# Mutating a nanobody against a CARD domain-containing protein

The starting design is a nanobody of 118 residues, modelled against a CARD domain-containing protein from the fish Sinocyclocheilus. Structures and binding outcomes alike come from prediction, and none has been measured.

Target sequence: LKMAEIIVKNKLNLIKWLSSDHVILLQHVQVNQLIPTAQYRELMDMTGKDRVVIKLLDIILGKGENVCRDFLDLLKNDDVNELYPELRGWIKTVDTKDNALCTLIERPKLYSFIPYRHVKNRLKVHLVKLWLIFS

Starting nanobody: QVQLVESGGGLVRPGGSLRLSCAASGSISRITVMGWYRQAPGKQRELVARISRYGDTEYADSVKGRFTISRDNAKNAVYLQMNSLKPEDTAVYYCNALSLLRGSASYWGQGTQVTVSS

A model of the two together, with the target as the first chain:
Amino acid sequence: LKMAEIIVKNKLNLIKWLSSDHVILLQHVQVNQLIPTAQYRELMDMTGKDRVVIKLLDIILGKGENVCRDFLDLLKNDDVNELYPELRGWIKTVDTKDNALCTLIERPKLYSFIPYRHVKNRLKVHLVKLWLIFS
Amino acid sequence: QVQLVESGGGLVRPGGSLRLSCAASGSISRITVMGWYRQAPGKQRELVARISRYGDTEYADSVKGRFTISRDNAKNAVYLQMNSLKPEDTAVYYCNALSLLRGSASYWGQGTQVTVSS
């Protein structure tokens, strides 16, 4: 519920920020199949920039935490947030990390302790993944 | 970087079946969509089937009812079961993966040949 809560808490801002270029946003949503094709088509048939964004956010919220996380990660993508200057500053502050990735590092010295371990280890994993992409 | 390795292509008679497999490795944590495209000689590459990590599927009209895509998220692998194969299904089949990381990068396998012939 953490990702859904982030969206709900910021819903009015997201509507304002995303409405200016909602068609391109929908292309990113469709390409990544964050929602079923039928719902994408329904959104493309609607009129009204704000109404489309509202409906999209409601669909995302109804799909659960993993879809909410993927949507926020989509917004972190430079190709997407570059369209929305105010969003760009805000989305950088949003933590979408999945703590489960690092939770089993417990004992002995291999993974013994994780005080804030999920956060720190997620950052290291993200940096390694970024490095692999650039390599 | 995401590496995709296809397997399962080959020669089959009309009406036969094949199962294609594709495994992803590397920077795989943000792969959202995996799928199969095909390209016959002299034609453009076309979507065959794709599947989200939530299980939502999309098929080309020409393969609906005959092909089934499935995905194993734990293995980051995608499979295409191809039944009732026809000569017009002859093509090189490419695995494709889309990642949200770093600008929604798209990755392709090297392709596997499927030939449907008497």

Residues are numbered sequentially along each chain, without an antibody numbering scheme. All three binding loops meet the target. In CDR1, Arg30 forms a salt bridge with target Asp73, Thr32 hydrogen-bonds to target Asn32, and Val33 rests against target Asn32 and Gln33. In CDR2, Arg53 and Tyr54 converge on target Asp70, on the same helix as Asp73. In CDR3, Leu100 lies against target Asn32, Asp70 and Leu74, while its backbone hydrogen-bonds to Asn77 in a target loop. Each mutant is built from and compared with the best design so far, called the working design.

1. For S27F, the predicted outcome is a neutral change. Neither serine nor phenylalanine at this CDR1 position holds a lasting contact, so the ring apparently adds little. The nanobody shifts, and its Tyr54 no longer lies against target Asn66. The working design is unchanged.

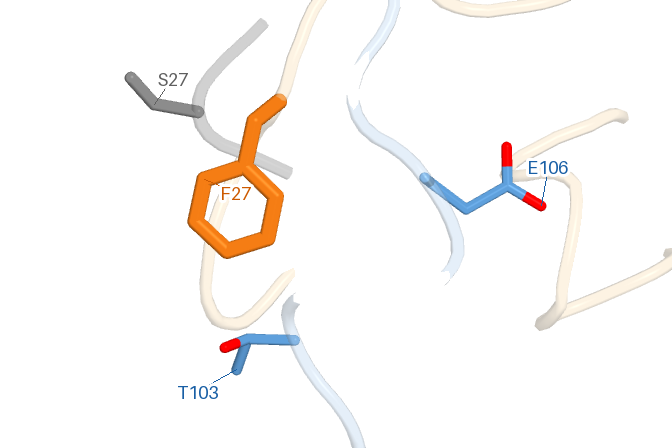
S27F near target Thr103 and Glu106, with the old side chain in gray (overlaid on the new pose), the new one in orange and target residues in blue. These views use one predicted model apiece and draw its polar contacts as dashes; only those that persist from model to model count as bonds in the text.

2. With T32S, predicted binding improves. Serine keeps the hydrogen bond to target Asn32 and now nestles against it. As the nanobody shifts, its Arg30 and Arg53 settle against target Asp73 and Asp70, although its Tyr54 leaves target Asn66. Removing a methyl group may let the loops seat more snugly. This mutant becomes the working design.

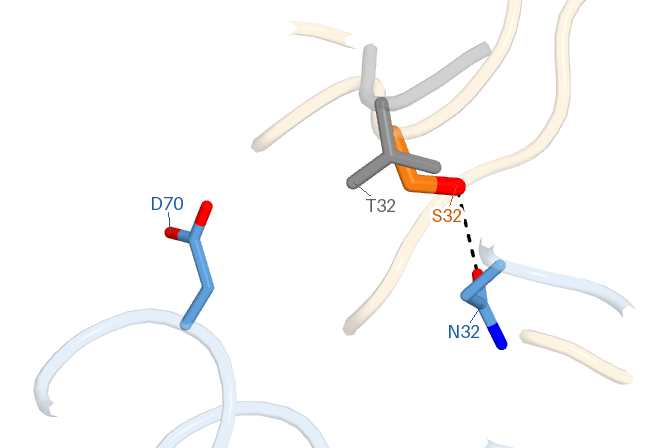
T32S with target Asn32 and Asp70.

3. Were the binder to take on I28D and S32T, the expected result would be a loss of binding. Position 28 stays clear of the target, and Thr32 retains serine's contacts with target Asn32. The pose moves, however, and CDR3 loses contacts with target Asp73 and Asp79. Restoring threonine is a plausible cause, given the previous mutant, but is not isolated here. Both mutations are dropped.

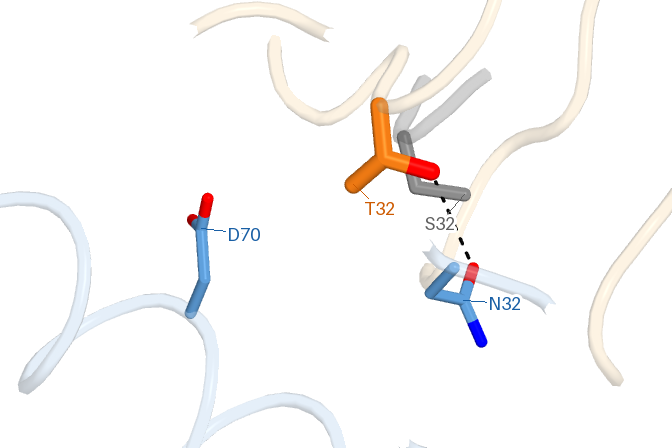
S32T with target Asn32 and Asp70.

4. The R30T, S32G, R50S mutant is predicted to lose much of its affinity. No reliable placement emerges, so its contacts are unknown. It removes the charge that pairs with target Asp73, the hydroxyl that bonds to target Asn32 and the CDR2 side chain that rests on target Gln33. Any of these could matter, and the mutant is discarded.

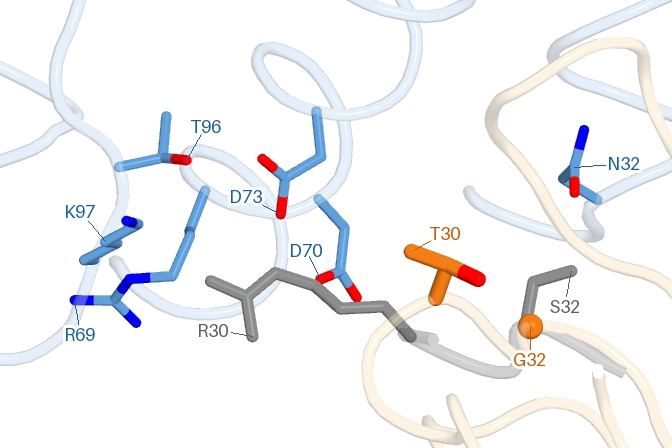
R30T and S32G overlaid on the earlier pose, with target residues including Asn32, Asp70 and Asp73.

5. Judged against the working design, S104Y diminishes predicted binding. Ser104 in CDR3 hydrogen-bonds to target Asp79, whereas tyrosine reaches target Asn32, Leu74 and Asn77. The nanobody shifts, and its Ser32 loses the hydrogen bond to target Asn32. The ring seems to win its contacts by disturbing existing ones, and it is not kept.

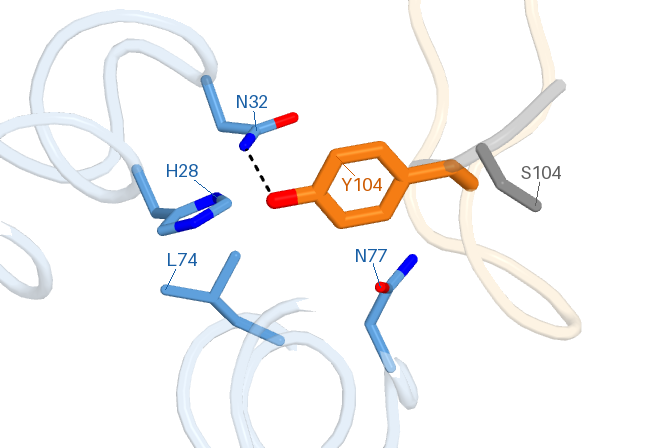
S104Y with target His28, Asn32, Leu74 and Asn77, the old binder overlaid on the new pose.

6. The G103S, S106G mutant is modelled as a better binder than the working design. Gly103 only grazes the target, but serine sits against target Asp79, and neighboring Arg102 gains a backbone hydrogen bond to target Asn77. Ser104 gives up its backbone bond to that aspartate, and position 106 stays out of contact. A small hydroxyl plausibly suits this polar patch, though the two effects cannot be separated. Both mutations are carried forward.

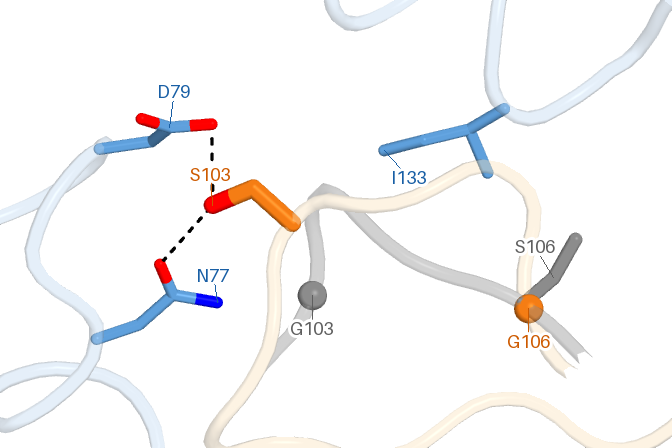
G103S and S106G with target Asn77, Asp79 and Ile133, the old binder overlaid on the new pose.

7. For S99A, the prediction is a setback. Either residue merely brushes target Asn32, yet the pose shifts: CDR2 gains contacts while Arg30, Ser32 and Val33 in CDR1 lose some. A polar side chain here may help hold CDR3 in shape. The working design keeps serine.

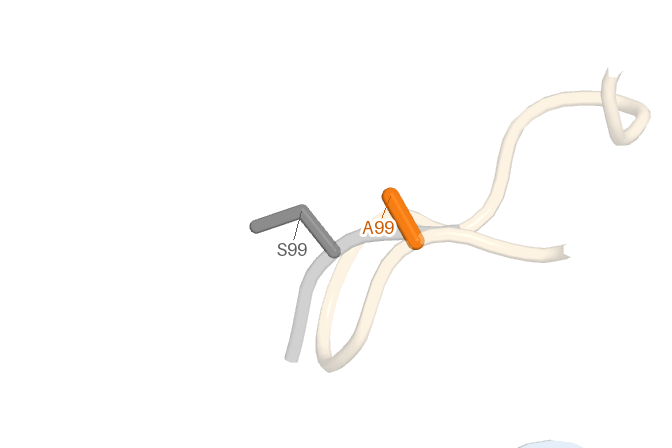
S99A, with no target residue near enough to be drawn.

8. With I28D, S99D and A105G together, computed binding improves. Asp28 makes no lasting contact, Asp99 only skims target Asn32 and Asn77, and Gly105 gives up a faint touch on target Ile133. Binder Arg50 and Arg102 also lose contacts, so the interface does not explain the gain. Loop shape or overall charge might. All three enter the working design, including the I28D that was dropped when paired with S32T.

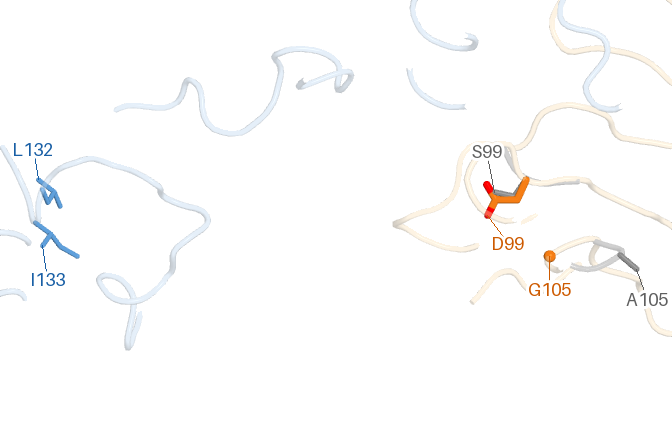
S99D and A105G with target Leu132 and Ile133.

9. Were the binder to acquire S32N, Y54A and S104H, a large loss of binding would be expected. The new asparagine bonds to the backbone of target Asn32 but lacks serine's close fit. Alanine gives up Tyr54's hydrogen bond to target Asp70 and its cover of target Leu34 and Val67, while position 104 is out of contact before and after. Losing the ring is a likely contributor. The mutant is rejected.

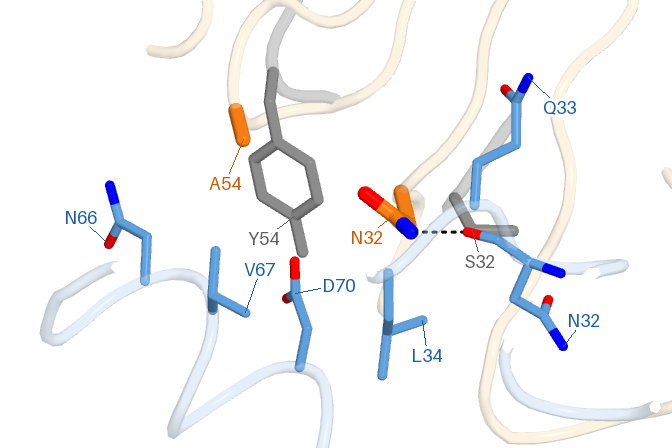
Y54A and S32N with target residues including Asn32, Leu34, Val67 and Asp70.

10. The S52W, R53K, Y54D mutant is expected to lose affinity sharply. The model cannot place it with confidence. Tryptophan may crowd target Gln33, where serine fits, and aspartate brings a negative charge toward target Asp70 and a hydrophobic patch. Lysine preserves the charge at 53, but its own effect is unknown. None is retained.

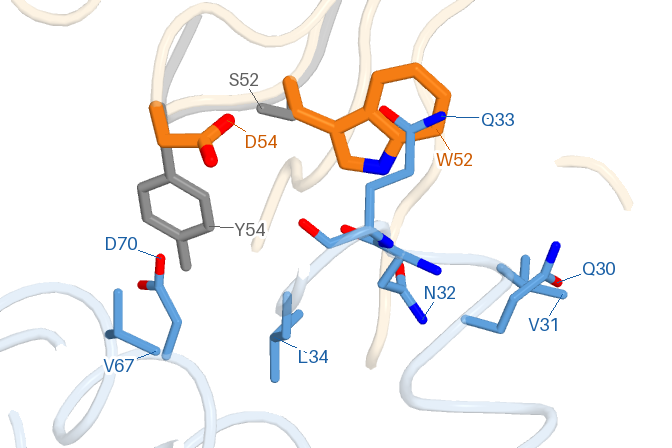
Y54D and S52W overlaid on the earlier pose, with target residues including Gln33, Leu34, Val67 and Asp70.

11. Against the working design, R53H, L101S and R102N greatly diminish predicted binding. Histidine, shorter and mostly uncharged, loses the salt bridge to target Asp70. Ser101 abandons leucine's contact with target Asp73, and position 102 remains marginal. The pose shifts, and binder Ser103 comes away from target Asp79. The mutations are set aside.

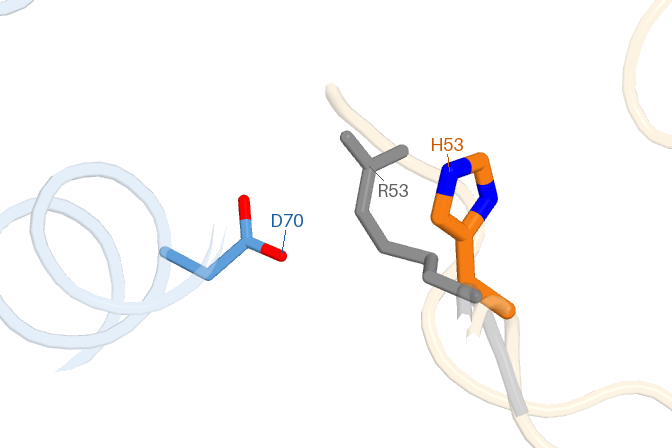
R53H with target Asp70.

12. The R53H, L98H mutant is a far worse binder in the model than the working design. His53 now hydrogen-bonds to target Asp70, and His98 meets target Val31 more fully than leucine does. Binder Arg30 and Ser103 lose some contact. Both R53H mutants lack the salt bridge, suggesting that the charge matters, although neither tests it alone. The working design stands.

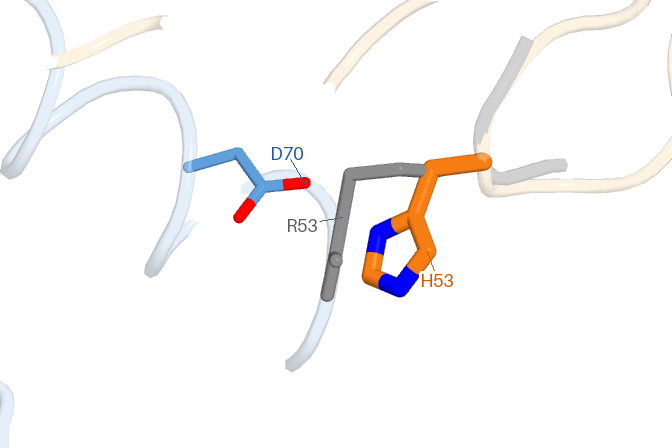
R53H beside target Asp70.

13. For R50V, Y54M and S103G, the predicted result is a severe setback. No dependable complex is obtained. Arg50 by now only grazes target Gln33, so the likelier costs are the lost hydroxyls: Tyr54's bonds to target Asp70, and Ser103's to target Asn77 and Asp79. The mutant is discarded.

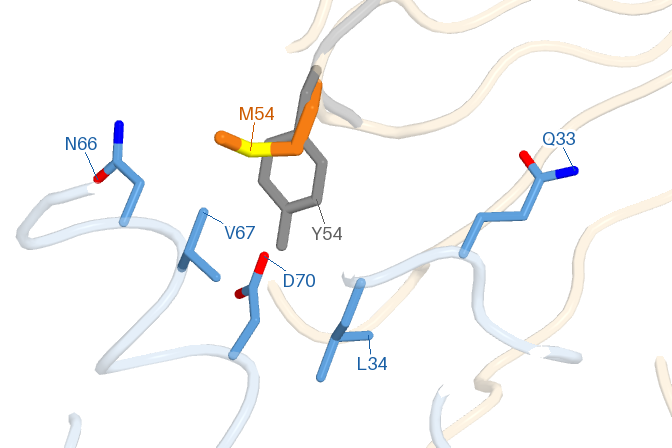
Y54M overlaid on the earlier pose, with target residues including Leu34, Val67 and Asp70.

14. With R30K, S32A and S103W, modelled binding worsens greatly. Lysine keeps the salt bridges to target Asp70 and Asp73 but loses arginine's close fit along the helix. Alanine still touches target Asn32, and tryptophan spreads over target His28, Asn77 and Asp79, but both forfeit serine's hydrogen bonds. Added surface apparently fails to compensate, and none is kept.

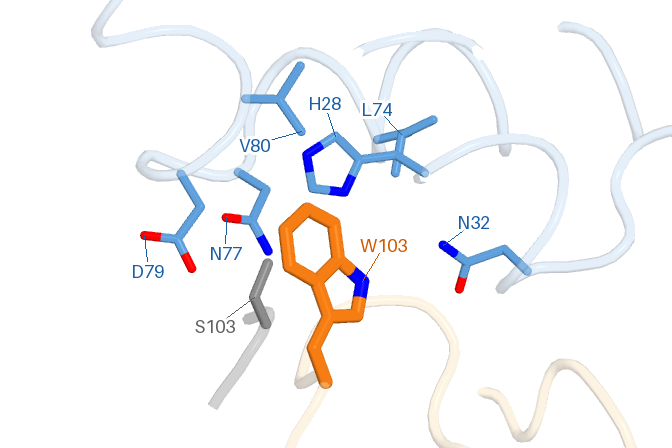
S103W with target residues including His28, Asn77 and Asp79.

15. Were V33I, S52T and Y54F introduced, predicted binding would fall steeply. These conservative mutations produce a different pose. Ile33 leaves target Asn32 and Gln33 for Leu132, while Thr52 stays on target Gln33. Phe54 extends its nonpolar contacts to target Ile35 and Pro36 but cannot hydrogen-bond to Asp70. The tyrosine hydroxyl may help fix the orientation, though added bulk at 33 or 52 could also be responsible. The mutant is rejected.

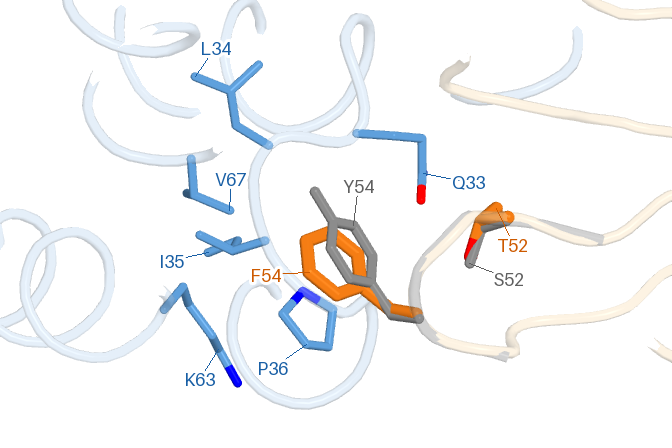
Y54F and S52T with target residues including Gln33, Leu34, Pro36 and Val67, the old binder overlaid on the new pose.

16. The S103Q mutant is predicted to lose affinity. Serine hydrogen-bonds to target Asn77 and Asp79, whereas glutamine hardly reaches either. This single mutation suggests that polarity is insufficient and that the side chain must also be short. Serine stays.

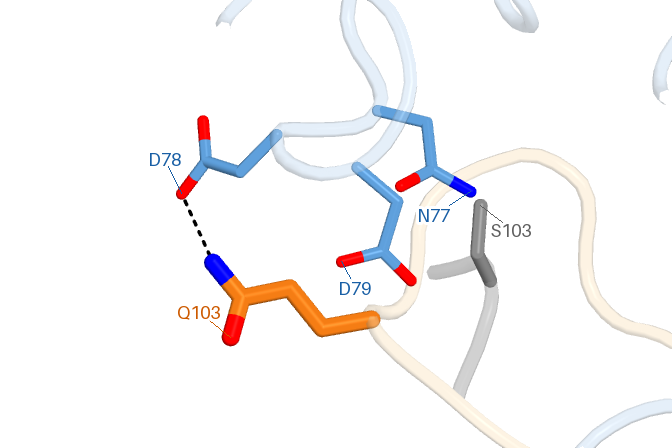
S103Q with target Asn77, Asp78 and Asp79, the old binder overlaid on the new pose.

17. Judged against the working design, L100Y and S103L confer much weaker predicted binding. The mutant finds no convincing pose. Leu100 fits among target Asn32, Asp70, Asp73 and Leu74, where tyrosine may be too large, and leucine at 103 cannot supply serine's hydrogen bonds. Neither is adopted.

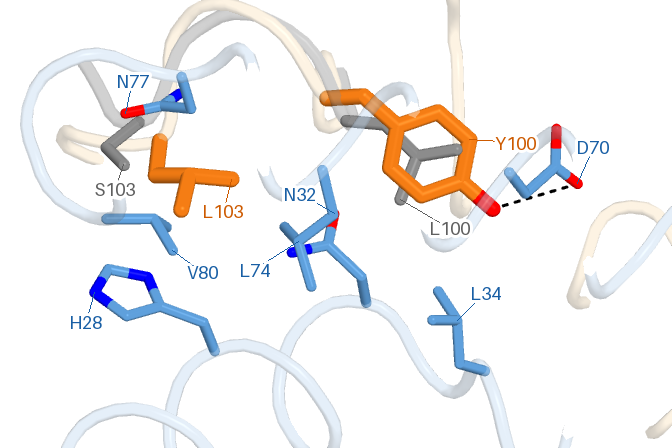
L100Y and S103L with target residues including Asn32, Asp70, Leu74 and Asn77.

The best design overall is mutant 8, which carries I28D, T32S, S99D, G103S, A105G and S106G. It is predicted to bind far better than the starting nanobody, with a confidently modelled interface.

Final nanobody: QVQLVESGGGLVRPGGSLRLSCAASGSDSRISVMGWYRQAPGKQRELVARISRYGDTEYADSVKGRFTISRDNAKNAVYLQMNSLKPEDTAVYYCNALDLLRSSGGYWGQGTQVTVSS

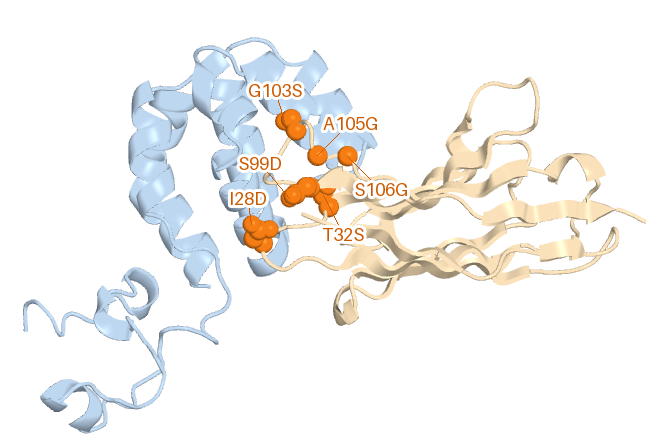
The final complex, with the target in pale blue, the binder in pale orange and side chains that differ from the start as orange spheres.

For this target, the predictions favor binder arginines at 30 and 53, facing the acidic helix that carries target Asp70 and Asp73. They favor tyrosine at 54, whose ring covers target Leu34 and Val67 while its hydroxyl reaches Asp70. Binder Val33 and Ser52 fit against target Gln33, and Leu100 and Leu101 lie along the acidic helix. These preferences rest on contacts and combined mutations, so their individual weights are uncertain.

Single mutations give firmer support to serine at binder position 32, bonding to target Asn32, and serine at 103, bonding to target Asn77 and Asp79. Position 99 appears to prefer a polar residue despite little contact. The predictions argue against removing the positive charges or the hydroxyls that pair with the target, and against bulky side chains at 100, 103 or 104, even where they touch more of its surface.